Scientist: An arginine on a helix of our target, a putative TIGR02646 family protein from Leptotrichia, faces an aspartate on the nanobody binder.

The target is: MITEIFLTSCSDENTCGHWKQSDWDNKLFINPVEENPEEYFSYSIRTGKIIPKEEIGLKYEKAIKTIEILNLNENKLCEYRKKYINQIINSIRNFKNDDEKIEIINYFDELPTLKKFLIGNIKIL

The starting binder is: QVQLQESGGGLVQAGGSLRLSCAASGSFSDIIYWDWDRQAPGKQRELVATINDGGNTYYADSVKGRFTISRDNAKNTVYLQMNSLKPEDTAVYYCNAIVELDDGKLRSYWGQGTQVTVSS

This is the structural model for those sequences.
Amino acid sequence: MITEIFLTSCSDENTCGHWKQSDWDNKLFINPVEENPEEYFSYSIRTGKIIPKEEIGLKYEKAIKTIEILNLNENKLCEYRKKYINQIINSIRNFKNDDEKIEIINYFDELPTLKKFLIGNIKIL
Amino acid sequence: QVQLQESGGGLVQAGGSLRLSCAASGSFSDIIYWDWDRQAPGKQRELVATINDGGNTYYADSVKGRFTISRDNAKNTVYLQMNSLKPEDTAVYYCNAIVELDDGKLRSYWGQGTQVTVSS
């Protein structure tokens, strides 16, 4: 779950590989064993950025800290998410039935929280 | 709040051309898609063409090669150039804008529609 929100590559020290266990222990980091990322994150289709789902409060603060610690809006990550979103949307544009669109979205096998965000907006998409 | 206004519809002979326009006004941050849909009497509304913020387009098979969607971001306007019109193209044409707000929420806005009638 959490690895699918975050890129699996940690070779860049500005991504998840640089952020150690001690940052996790600061209690503003989202713990994937205890918490559901769907409660914390949303997305920008225009930019591919991951953004806080809430506007204020503890969930907002945890989301912001997690994005900062793991550098989740690094340019390559945003570009990857934007391309992925565009592929999904292009695959569903010529269907009228929401259930068919949802089936097509579920055929894509990466980034499940992003896919749930798109499904949550299916009536607009 | 966003308002969309279509223009350019009318009566045209088969084989003729029309250019539809749709202008957005009001308070908005970004339009991530423009769509043109159409609805003929007794039929379901169908997607005709779409263009995203990067300029990538999609067309329904029934209009490919005859219709061209384009956008002018400076005027917040989308166009549909319709060539080689057929009586089957007779419909009310609607523009739709999908807008991303500052908080990332998506909104859809529709115009009132413009009648296109193609006579034989």

How do they meet?

Colleague: That arginine, R93, forms a salt bridge with binder D35, while binder E100 hydrogen-bonds to target S44 and the backbone of I45 and R46. All structures and outcomes here are computed, not measured.

Scientist: Each round builds on the best design so far, the template. First comes I to G at position 98, in CDR3, where isoleucine rests against target I124. Which way would binding move?

Colleague: Upward, in the prediction, so this becomes the template. G98 has no steady contact, but binder Y33 trades target I89 for a hydrogen bond to the I124 backbone, and binder N56 meets target N90. Removing bulk may let Y33 settle in.

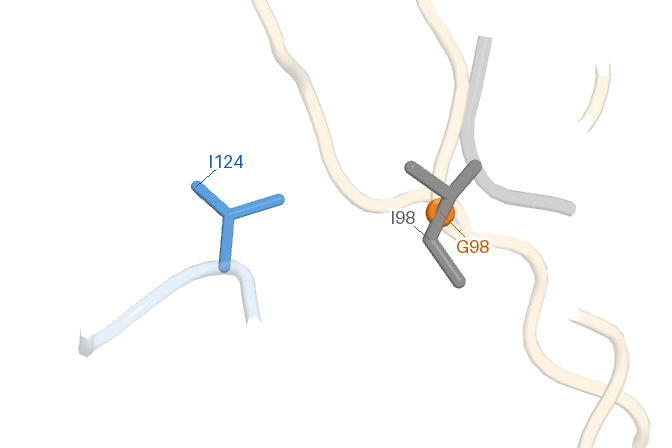
I to G at position 98 beside target I124, with the old side chain gray, the new orange and the target blue. Throughout, dashed lines are the polar contacts of just the one model drawn; a bond that most other predictions lack is treated as absent in the text.

Scientist: Would I regret ordering D to E at position 30, in CDR1, with Y to V at position 58, in CDR2? The originals touch target R46 and N94, respectively.

Colleague: Probably; predicted binding gets far worse. The binder has no reliable placement, so contacts cannot say which substitution is responsible.

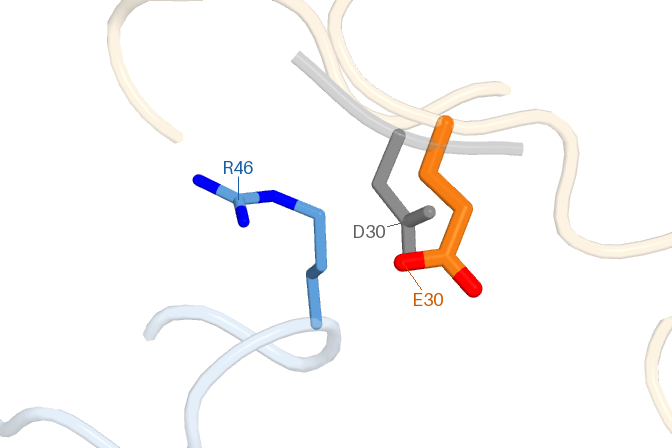
D to E at position 30, with target R46.

Scientist: Binder N52, in CDR2, hydrogen-bonds to target N90. With N to E at position 52, would the complex be more or less stable?

Colleague: Far less stable, as modelled, with no convincing arrangement. Partly burying a carboxylate may cost too much here, even near target R93.

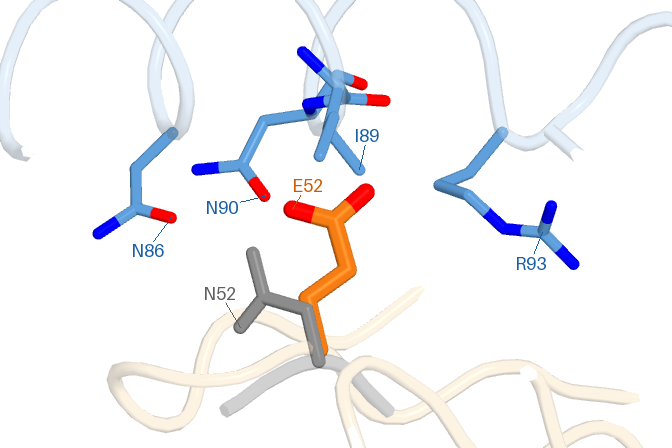
N to E at position 52, overlaid on the template's pose near target N90 and R93.

Scientist: Binder L106, in CDR3, nestles against target I45, N121 and I124. Where would L to Y at position 106 take binding?

Colleague: Sharply downward, by prediction, and the docking becomes uncertain. An aromatic ring is probably too large for the space leucine fills.

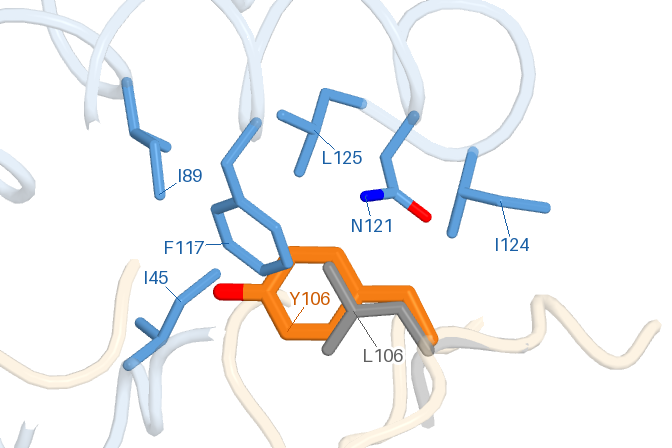
L to Y at position 106, overlaid on the template's pose among target I45, N121 and I124.

Scientist: In CDR1, I32 touches target I45 and I89, while Y33 lies against target R93 and I124. Would I regret I to L at position 32 with Y to A at position 33?

Colleague: Probably; expected binding is far worse. Both new residues only graze the target, the binder shifts, and the salt bridge to R93 and contacts with N90 disappear. Losing the ring is a plausible cause, though neither substitution is isolated.

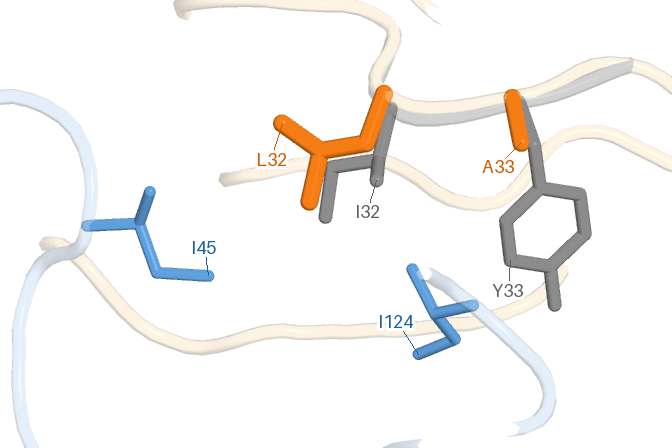
I to L at position 32 and Y to A at position 33 near target I45 and I124, with the old binder overlaid on the new pose.

Scientist: How stable is the complex with I to G at position 32 and N to H at position 52? That replaces the side chains meeting target I45, I89 and N90.

Colleague: Much less stable, the prediction says, with no trustworthy pose. Glycine may give up hydrophobic packing, or histidine may fit poorly.

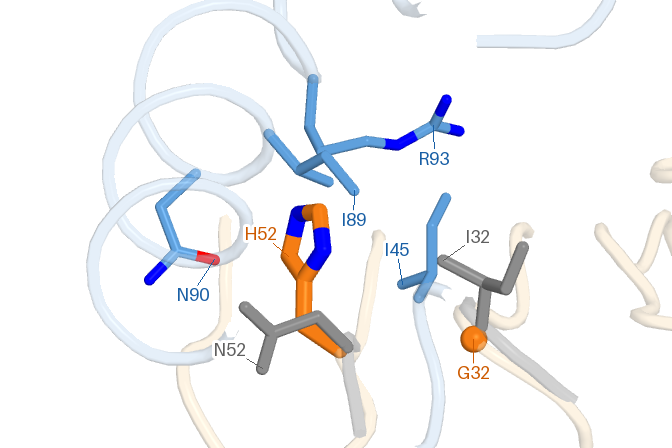
I to G at position 32 and N to H at position 52, overlaid on the template's pose by target I45, I89, N90 and R93.

Scientist: Binder T50, in CDR2, only brushes target R93. Would T to N at position 50 move binding at all?

Colleague: Far downward, as computed. N50 still brushes R93, and binder N56 loses its packing against target N90. Those small changes hardly explain the drop.

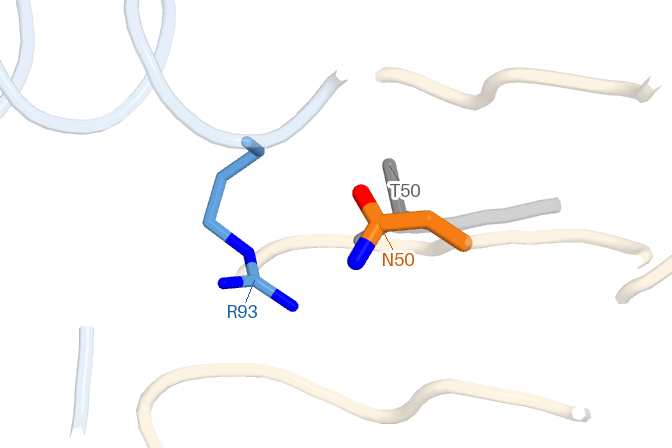
T to N at position 50, beside target R93.

Scientist: Would I regret Y to N at position 58 with G to A at position 104? Y58 touches target N94, and G104, in CDR3, skims target Y43 and I51.

Colleague: No, predicted binding improves, and both join the template. N58 keeps the N94 contact, and A104 rests on target S44. A smaller polar group or the added methyl could be helping.

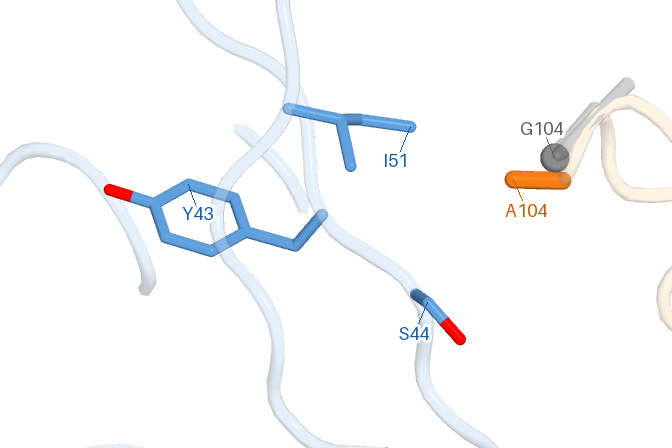
G to A at position 104, with target Y43, S44 and I51.

Scientist: What happens to stability with I to F at position 32 and L to F at position 106? Both originals touch target I45, with I32 also reaching I89, and L106 reaching N121 and I124.

Colleague: Modelled stability falls steeply, leaving no dependable pose. Crowding would fit the tyrosine result at 106, but F32 may contribute.

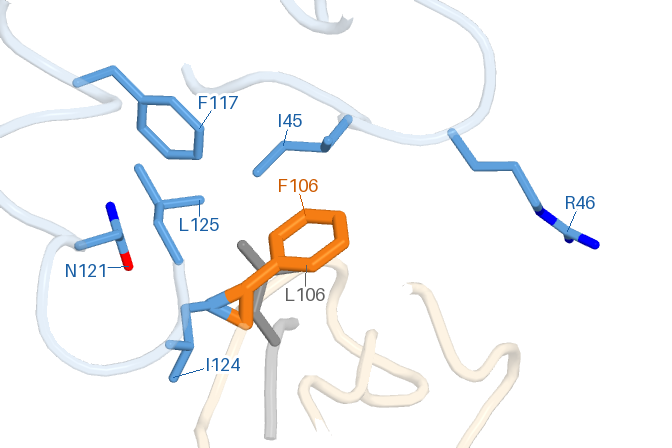
L to F at position 106, among target I45, F117, N121 and I124.

Scientist: Take N to I at position 52 with S to R at position 108. N52 hydrogen-bonds to target N90, and S108, in CDR3, touches target I124. Which way does binding go?

Colleague: Upward, by prediction, and both are carried forward. I52 lies against target N90 and R93, so the old hydrogen bond is dispensable here. R108 hydrogen-bonds to the backbone of target K123 and I124, despite the nearby positive charges of target R93 and K101. Either the packing or the new bonds could explain the gain.

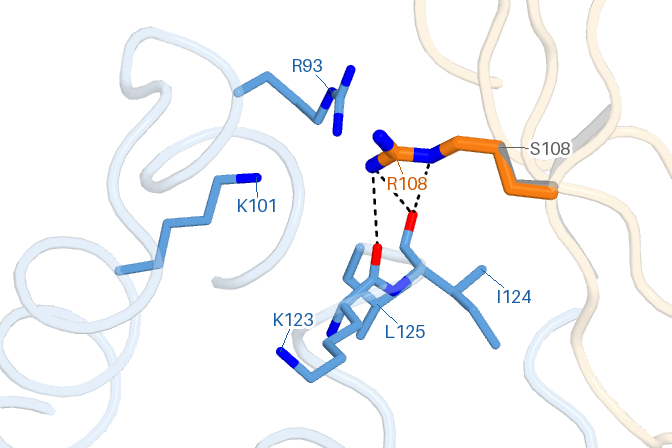
S to R at position 108, with target R93, K101, K123 and I124.

Scientist: Is D to S at position 30 something I'd regret? The aspartate leans on target R46.

Colleague: Not really; computed binding is about the same, and the template stays. S30 still touches R46, and binder S29 gains a hydrogen bond to it. The negative charge seems unnecessary.

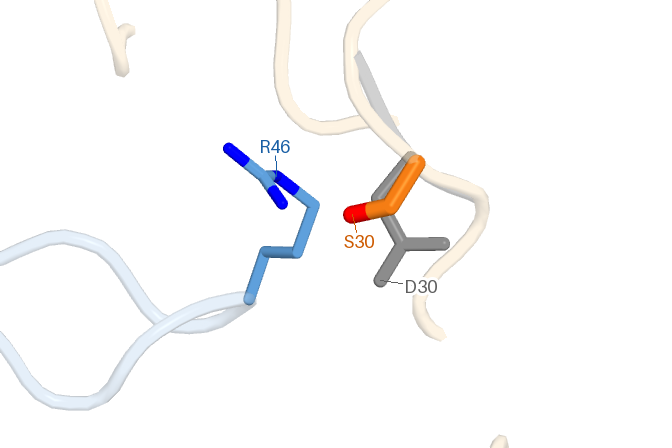
D to S at position 30, beside target R46.

Scientist: Suppose D to S at position 30, by target R46, comes with Y to W at position 33. Y33 contacts target R93 and I124, hydrogen-bonding to the latter's backbone. More or less stable?

Colleague: Less stable, as predicted. W33 keeps the packing and reaches target L125, but loses the hydrogen bond. Since S30 alone is neutral, tryptophan is the likely cause, despite added contacts elsewhere.

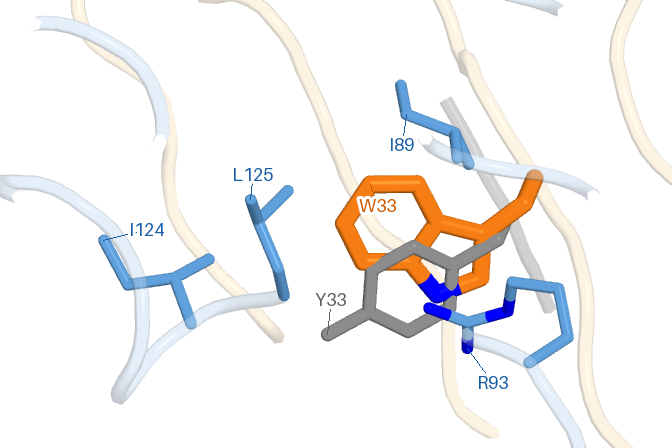
Y to W at position 33, with target R93, I124 and L125.

Scientist: Where does binding go if Y to W at position 33 accompanies N to E at position 56? Y33 has those same partners, and N56, in CDR2, hydrogen-bonds to target N90.

Colleague: Far downward, in the prediction. E56 keeps that bond, but W33 again lacks the backbone bond, and binder N58 stops packing against target N94. The added charge may compound the cost of tryptophan.

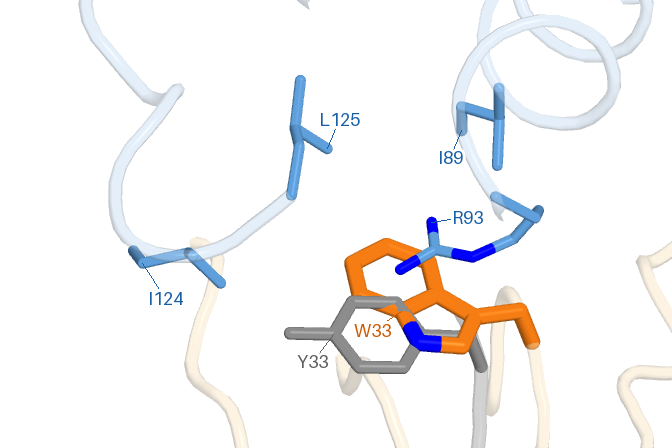
Y to W at position 33, among target I89, R93, I124 and L125.

Scientist: Would I regret D to S at position 30 with I to V at position 32? The originals touch target R46 and I45, respectively.

Colleague: Not really; expected binding is essentially unchanged, and the template stays. Both contacts persist, and binder S29 again bonds to R46. Valine, branched like isoleucine, apparently covers I45 adequately.

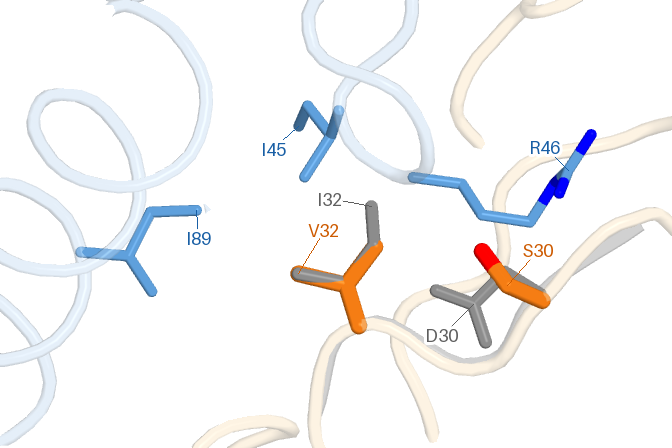
D to S at position 30 and I to V at position 32, with target I45, R46 and I89.

Scientist: In CDR3, A104 now only skims target Y43 and I51, and R107 grazes target I124. Would A to E at position 104 with R to W at position 107 make the complex more or less stable?

Colleague: Less stable, as modelled, so neither is kept. E104 meets I51, W107 still hardly reaches I124, and CDR2 gains contacts. None of that explains the decline.

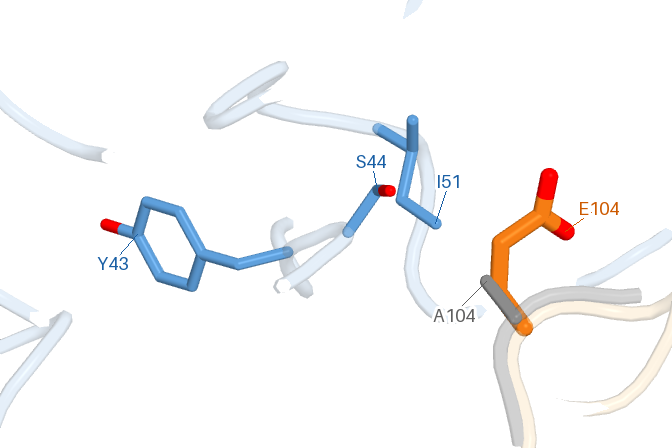
A to E at position 104, near target Y43, S44 and I51.

Scientist: Which design comes out best?

Colleague: The template carrying I52, N58, G98, A104 and R108. It is predicted to bind far better than the start, with a confidently modelled interface.

Its sequence is: QVQLQESGGGLVQAGGSLRLSCAASGSFSDIIYWDWDRQAPGKQRELVATIIDGGNTNYADSVKGRFTISRDNAKNTVYLQMNSLKPEDTAVYYCNAGVELDDAKLRRYWGQGTQVTVSS

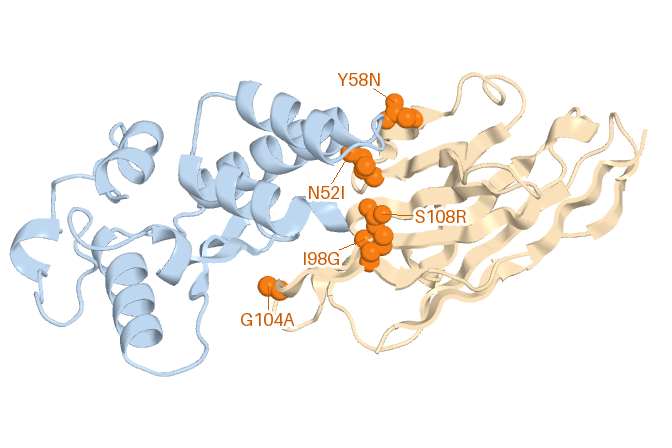
The final complex, with the target pale blue, the binder pale orange and side chains that differ from the start as orange spheres.

Scientist: So what does this target want from a binder?

Colleague: The predictions favor hydrogen bonds to its exposed backbone, from binder Y33, E100 and R108, and aliphatic side chains against target I45: isoleucine or valine at 32 and leucine at 106. Along the target's N90, R93 and N94, they favor binder D35 for the salt bridge, I52 for packing and asparagines at 56 and 58. Glycine suits 98, and 30 tolerates serine. The gains with I52, N58, A104 and R108 come in pairs, so none earns individual credit.

They disfavor aromatic rings at 106, replacing the tyrosine at 33, glutamate at 52 and asparagine at 50.